# Fitting a helical minibinder to phosphoheptose isomerase

The starting design was a minibinder of four helices, modelled against the C-terminal end of phosphoheptose isomerase from Pseudomonadota and the loops beside it. All structures and binding changes here were computed, and none was confirmed by measurement.

Target sequence: MNEQHTTHLAENHFQSSAAVFASASKLLPPAIAAATQLCCDALLNGKKILTCGNGGSSGDAMHLSSELVNRYKMERPGLPAIALTTDNFILTSIANDYDYERVFARQVQALGQEGDILFAISTSGQSANIVRAVQTAIERDMTVIALSGRDGGQFPDQLRAGVDVEVRAPSDVTARIQEVHLVCIHAICDAIDETLFGGGG

Starting binder: MSEDERLLRLFDRLFTRRQLRFLMRQAEQWERQSPRDGRERRLARKMKAILRRARAARRSGDRADRIQVMRDWRALLREMRR

Modelled complex:
């Protein structure tokens, strides 16, 4: 009973994920290409990519920065990226002295420069610390790339048409959204390498 | 379109002045930061050598030079993807 039930439960997870990926594969590639172009333009101008996210999306932010600083696949020079999710001294001091809403925004204020990218990852688009980080990035004349889901939350109102990019996973389920986000991260890193080193062909 | 024509178009797209400056800077930093004689240092040196030829071929416009640069660049990319 319990083993057969948990096998069926696991099967349902994969089946649900496959359905979301089928939809994502049709919907997301243009946004992924646009995000890639923004990253490449910033990198060609000597700028860097800051990443942030909560919970599982904190892991995605670190995954993205590691693929740039080290490599996704191509053996190449490291590319400049910093995940804002890693330094517990910074995170705990900001949370203690101010609030958790500011844990990314304060770092964006200190580290972000005009032309840098903020890569903001939020399945809901409603997380206060992500929303505030995006606002701070915009005030710093940075460009924002947002990985989202559901209805995009506050991102549609925050992001600047023709300037920023939202990549919205087509699901209302956090787990499915985060699976799609990891594929987006891999695809963007692969495309950055191909664009900067392969000539886009 | 012939393979040569495809390579020439790719050369023009990849080896703009802006892109060459970026790539050369990256290759120089990569060589300097690579540890002792190893794969990364060899790749960085190959990259620098090809980029110098790309810069010269861009200035001259010579078809044969641009084609050969692209062949060597694509061979380097295959090594970088391993």
């Amino acid at each position: 009973m319990n083993e057969q039930h948990t096998t069926h439960l696991a099967e349902n997870h994969f089946q649900s994920s496959a359905a979301v990926f089928a939809s994502a594969s049709k919907l997301l590639p243009p946004a992924i290409a646009a995000a890639t172009q923004l990253c490449c333009d910033a990198l060609l101008n000597g700028k860097k990519i800051l990443t942030c996210g909560n919970g599982g999306s904190s892991g995605d932010a670190m995954h993205l920065s590691s693929e740039l600083v080290n490599r996704y696949k191509m053996e190449r020079p490291g590319l400049p990226a910093i995940a804002l999710t890693t330094d517990n001294f910074i995170l705990t001091s900001i949370a203690n002295d101010y609030d958790y809403e500011r844990v990314f925004a304060r770092q964006v204020q200190a580290l972000g420069q005009e032309g840098d990218i903020l890569f903001a990852i939020s399945t809901s688009g409603q997380s206060a610390n992500i929303v505030r980080a995006v606002q701070t990035a915009i005030e710093r004349d940075m460009t924002v790339i947002a990985l989202s889901g559901r209805d995009g939350g506050q991102f549609p109102d925050q992001l600047r048409a023709g300037v920023d990019v939202e990549v919205r996973a087509p699901s209302d389920v956090t787990a499915r959204i985060q699976e799609v986000h990891l594929v987006c991260i891999h695809a963007i890193c692969d495309a950055i390498d191909e664009t900067l080193f392969g000539g886009g062909g | 379109m012939s393979e040569d024509e495809r390579l020439l178009r790719l050369f023009d797209r990849l080896f703009t002045r802006r892109q060459l400056r970026f790539l050369m800077r990256q290759a120089e930093q990569w060589e300097r930061q690579s540890p002792r004689d190893g794969r990364e240092r060899r790749l960085a040196r190959k990259m620098k050598a090809i980029l110098r030829r790309a810069r010269a071929a861009r200035r001259s416009g010579d078809r044969a030079d641009r084609i050969q640069v692209m062949r060597d660049w694509r061979a380097l990319l295959r090594e970088m993807r391993r």

Binder helix 1 lay along the target's glycine tail, at G198 and G199. Helix 2 ran from the target's L43, L44 and L196 to its P77, while helices 3 and 4 flanked its loop residue E75 and its aromatic F197. Each mutant was compared with the best design so far, called the working design. Replacements always refer to the binder.

## The E75 loop and the glycine tail

The first mutant combined R18Y, Q26F and R39F. R18 had hydrogen-bonded to the backbone of target D41 and touched L44, Q26 had rested on target P77, and R39 had formed a salt bridge with target E75. These replacements presumably made the binder far inferior to the working design. No reliable pose emerged; trading polar side chains for rings may have sacrificed useful pairings.

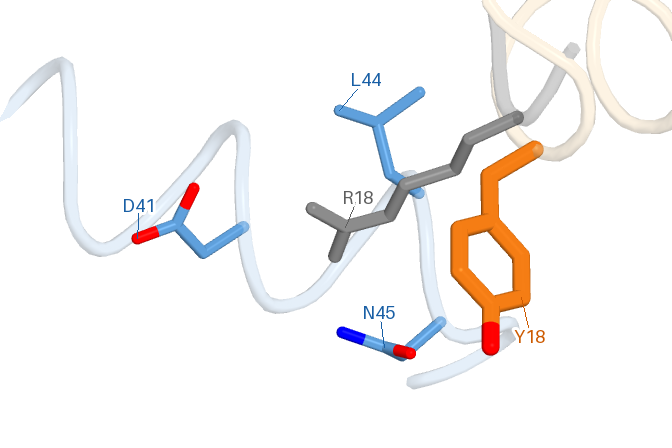
R18Y near target D41, L44 and N45, with the old side chain gray, the new one orange and the target blue. Dashes in these pictures mark polar contacts in a single prediction; the text counts only contacts that most of the models share.

Next came R13K, L23I and R81M. R13 had hydrogen-bonded to the backbone of target G199, L23 had packed on target F197, and R81 had touched target M74 and paired with E194. This binder was predicted to engage the target less tightly. Its placement was uncertain, leaving the cause open.

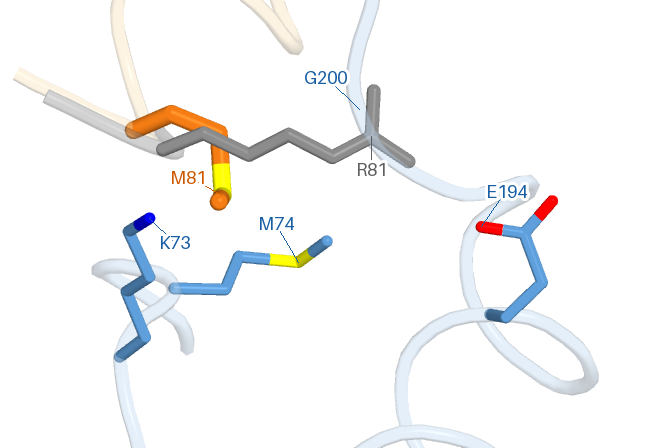
R81M beside target K73, M74 and E194.

L14V, E40D and W73F each shrank a side chain. L14 had covered target G198 and G199, E40 had sat against the like-charged target E75, and W73 had packed on target F197 and hydrogen-bonded to its backbone. The mutant was expected to bind far less avidly. It could not be docked with confidence, but phenylalanine lacks tryptophan's ring NH, which may have mattered.

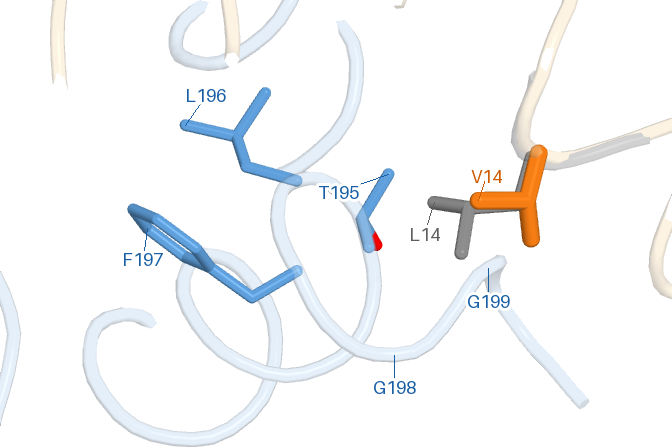
L14V laid onto the earlier pose, near target F197, G198 and G199.

## Helix 2 and the hydrophobic patch

L23D, Q26W and R39V altered the residues facing target F197, P77 and E75, respectively. The computed verdict was a probable large impairment. The model settled on no dependable arrangement. A carboxylate against the target's phenyl ring is a plausible liability, as is removing the positive partner of E75.

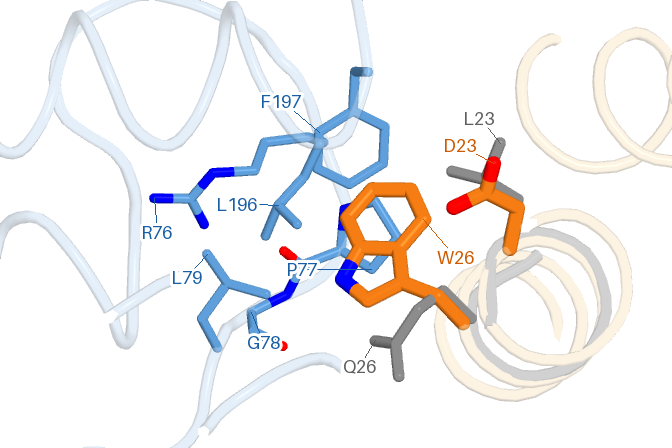
Q26W and L23D laid onto the earlier pose, near target P77 and F197.

F22T, L23G and R39W again changed the partners of target F197 and E75, along with F22, which had covered target L43, L44 and L196. The set was a large predicted loss for binding. With no trustworthy complex to inspect, one can only infer that threonine and glycine left too little side chain to bury the patch.

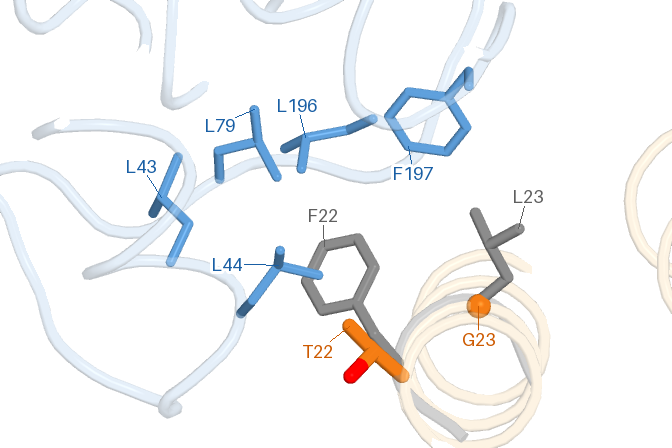
F22T and L23G laid onto the earlier pose, near target L43, L44, L196 and F197.

R13K and F22M revisited the contacts with the target's tail and leucines, joined by M80I. M80 had lain along target M74, E75 and R76, making a backbone hydrogen bond to E75. Modelled binding became much weaker. The pose was unresolved, though a branched isoleucine might follow that loop less easily than flexible methionine.

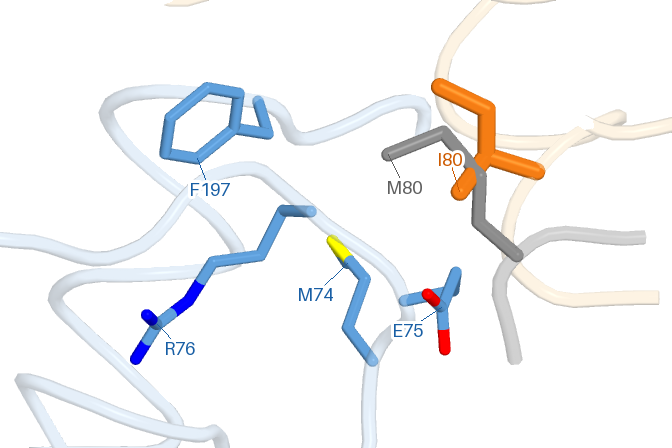
M80I beside target M74, E75 and R76.

F22Y added a hydroxyl to the ring on the target's leucines, E40L removed the acid beside target E75, and R81E reversed the charge facing target E194. Together they presumably left the binder far behind the working design. No convincing pose was found. Repulsion from E194 or a buried hydroxyl could each have contributed.

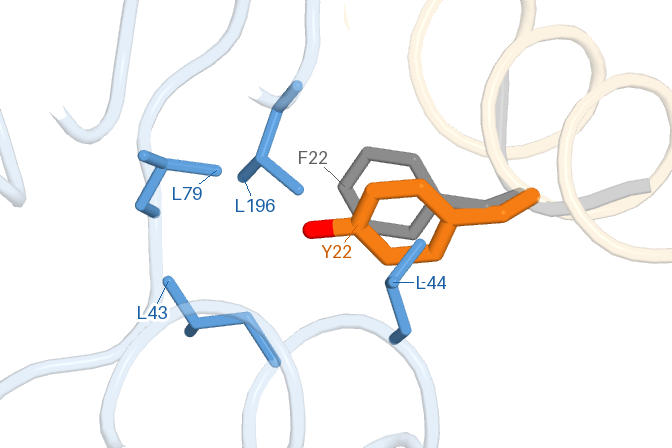
F22Y laid onto the earlier pose, near target L43, L44 and L196.

## Around P77 and M74

E40L returned with Q26N and R81S, changing side chains that had met target E75, P77 and the M74–E194 pair, respectively. This binder was computed to hold the target less tightly. N26 still touched P77 and L40 touched E75, but S81 only grazed M74 and made no salt bridge. Binder M47 gained contact with P77, while R39 stopped packing on E75. Thinner coverage of the loop may explain the decline.

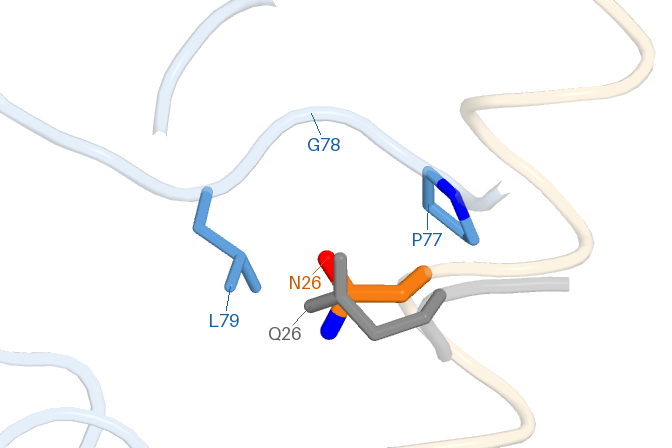
Q26N beside target P77, G78 and L79.

L14Q and W30P were then combined with R81M, at the position facing target M74 and E194. L14 had covered the target's tail, and W30 had spanned target E75, R76 and P77. The mutant was expected to bind much less avidly. Its binding mode was undefined; proline may have both distorted helix 2 and removed a broad contact surface.

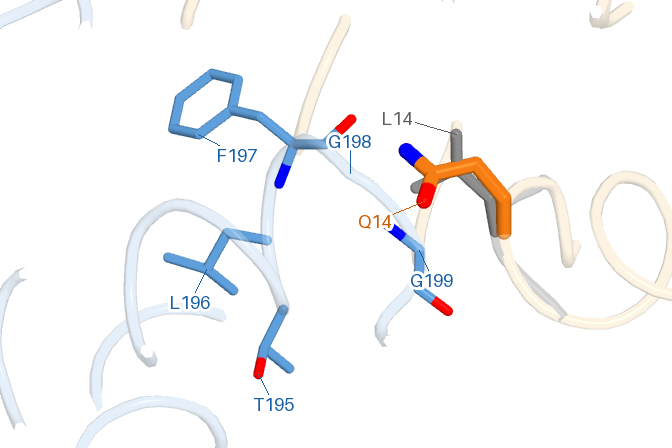
L14Q laid onto the earlier pose, near target F197, G198 and G199.

Q26K and R81A changed the neighbors of target P77 and of M74 and E194, while R36P altered a binder loop residue with no steady target contact. The prediction was a probable severe impairment. No firm pose came out, so the effects of a stiffer loop and the other replacements could not be separated.

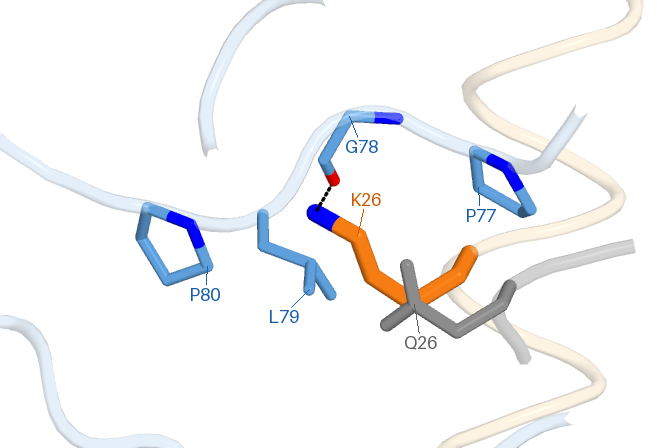
Q26K beside target P77, G78 and L79.

## From L44 to the C-terminus

R18E, L43Y and M80F followed. R18 had reached target D41 and L44, while the binder's own L43 and M80 had both pressed on target E75. This was a large computed loss for binding. The complex could not be modelled confidently, but an acid near D41 and bulky rings crowding the loop are both plausible causes.

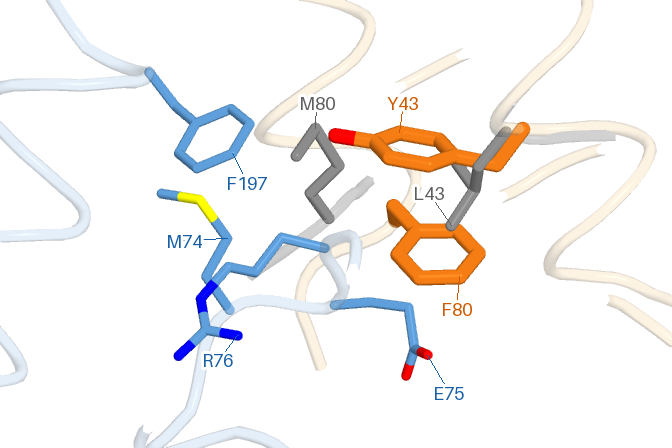
M80F and L43Y laid onto the earlier pose, near target M74, E75 and R76.

Next were L14F, Q19K and L77R. L14 had lain on target G198 and G199, Q19 had hydrogen-bonded to the backbone of target L196, and L77 had touched target F197. Predicted binding became much stronger, and this mutant became the working design.

F14 covered target L196, F197 and G199. K19 packed on target L44 and hydrogen-bonded to the T195 backbone, while R77 formed a salt bridge with target E194 and touched G198. Binder L10, M70 and M80 also picked up contacts with target G200, G199 and F197, respectively. The ring probably buried more surface, and the positive side chains suit the exposed carbonyls and acid at the end of the target's helix, although no replacement was tested alone.

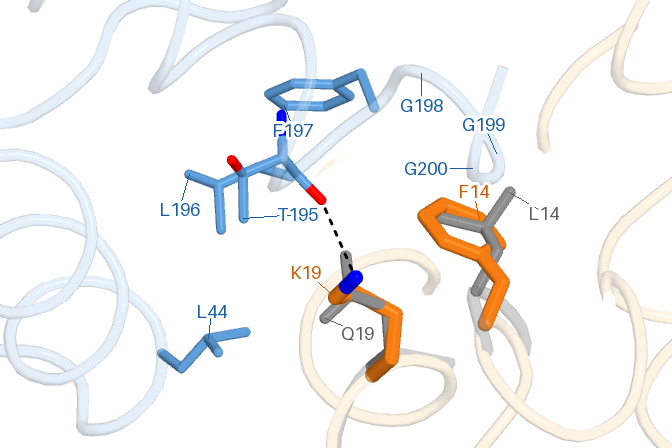
L14F and Q19K near target L44, T195, L196, F197 and G199.

On this background came Q26F, W30Y and R77Y. Q26 and W30 had lain on the target's loop around P77, and R77 had paired with target E194. The result was presumably far inferior to the working design.

F26 reached target P77 and L79, Y30 hydrogen-bonded to E75, and Y77 hydrogen-bonded to E194 amid broader packing. Yet both R77's and R81's salt bridges to E194 vanished, as did R39's packing on E75 and M80's on F197. The added aromatic contact apparently did not compensate.

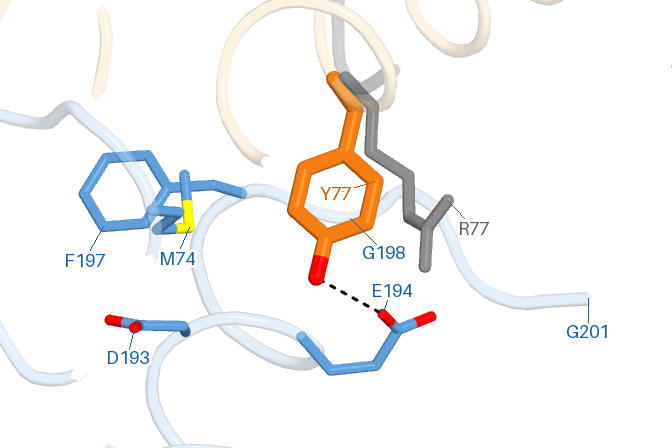
R77Y beside target M74, E194, F197 and G198.

L10Q, F14M and M70S changed the binder's cover over the tail: L10 had touched target G200, F14 had spanned L196, F197 and G199, and M70 had met G199. This binder was predicted to engage far less tightly. Q10 merely brushed G199, M14 no longer reached L196, and S70 had no lasting contact. Despite a new hydrogen bond from binder W73 to the G198 backbone, the tail seemed to need the larger nonpolar cover.

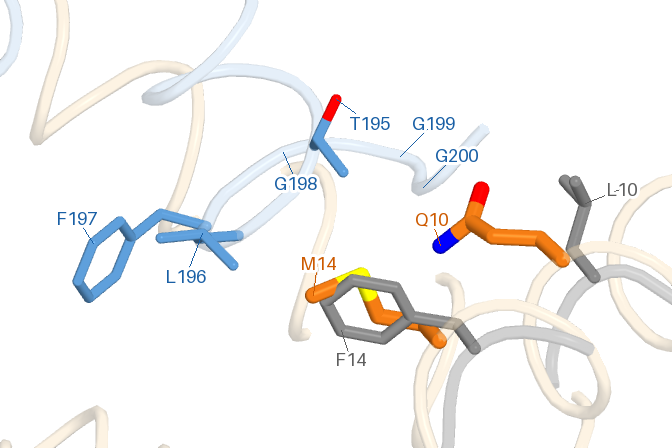
F14M and L10Q near target L196, F197, G199 and G200.

L10E and F14L changed two of those same tail contacts, alongside R18F. In the working design, R18 had a salt bridge with target D41, a hydrogen bond to N45 and contact with L44. The mutant was expected to bind far less avidly. No credible pose remained, but phenylalanine could not have kept R18's polar bonds, and the tail's cover was probably thinner.

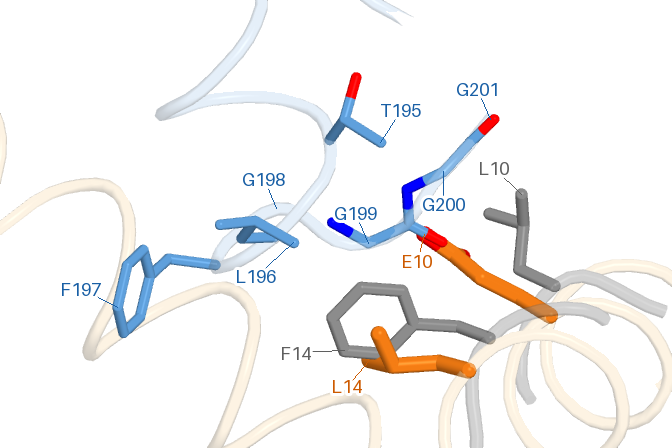
F14L and L10E near target L196, F197, G199 and G200.

## The edges of the E75 loop

Q26K, E40S and R81M were also made on the working design. Q26 had touched target P77, E40 had sat near target E75, and R81 had packed on target M74 with salt bridges to D190 and E194. The computed outcome was a probable improvement, and all three were carried forward.

K26 kept the P77 contact and hydrogen-bonded to the target's G78 backbone. S40 barely met E75, presumably easing repulsion, and M81 packed on target K73 and M74. Q26K and R81M had both appeared in poorer mutants, so context seems to matter; perhaps R77 now supplied the charge that E194 needed.

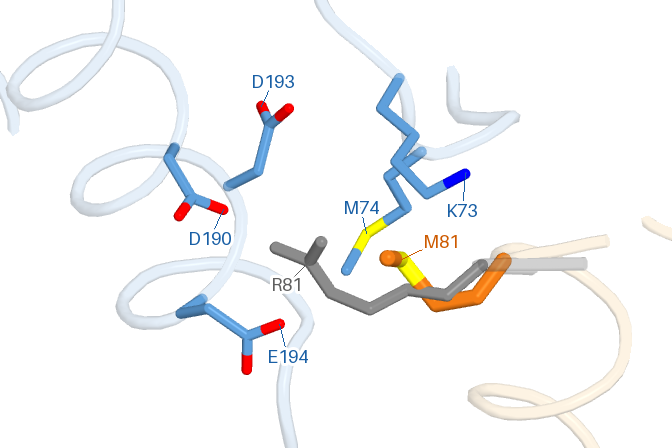
R81M beside target K73, M74, D190 and E194.

## What the target wants

The best design carried L14F, Q19K, Q26K, E40S, L77R and R81M. It had a confidently modelled interface and was predicted to bind far better than the start.

Final binder: MSEDERLLRLFDRFFTRRKLRFLMRKAEQWERQSPRDGRSRRLARKMKAILRRARAARRSGDRADRIQVMRDWRALRREMMR

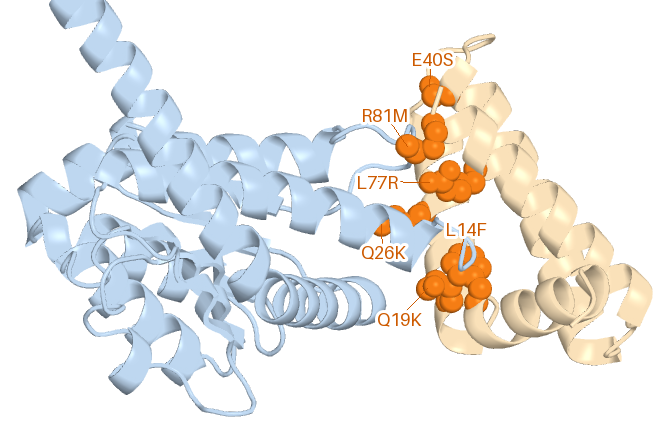
The final complex, with the target pale blue, the binder pale orange and changed side chains as orange spheres.

The predictions favor nonpolar cover over the target's leucines, F197 and tail, supplied by binder L10, F14, F22, L23, M47, M70 and W73. Binder W30, L43, M80 and M81 line the loop from target K73 to P77. Around these, the models favor positive side chains: R18 for target D41, R39 for E75, R77 for E194, and K19 and K26 for the backbone at T195 and G78. A small neutral residue appears to suit binder position 40.

Because replacements always came in groups, individual preferences remain inferences. The predictions argue against acids facing the target's acids or F197, smaller side chains on the hydrophobic patch, proline within helix 2, and rings in place of the arginines that pair with target acids.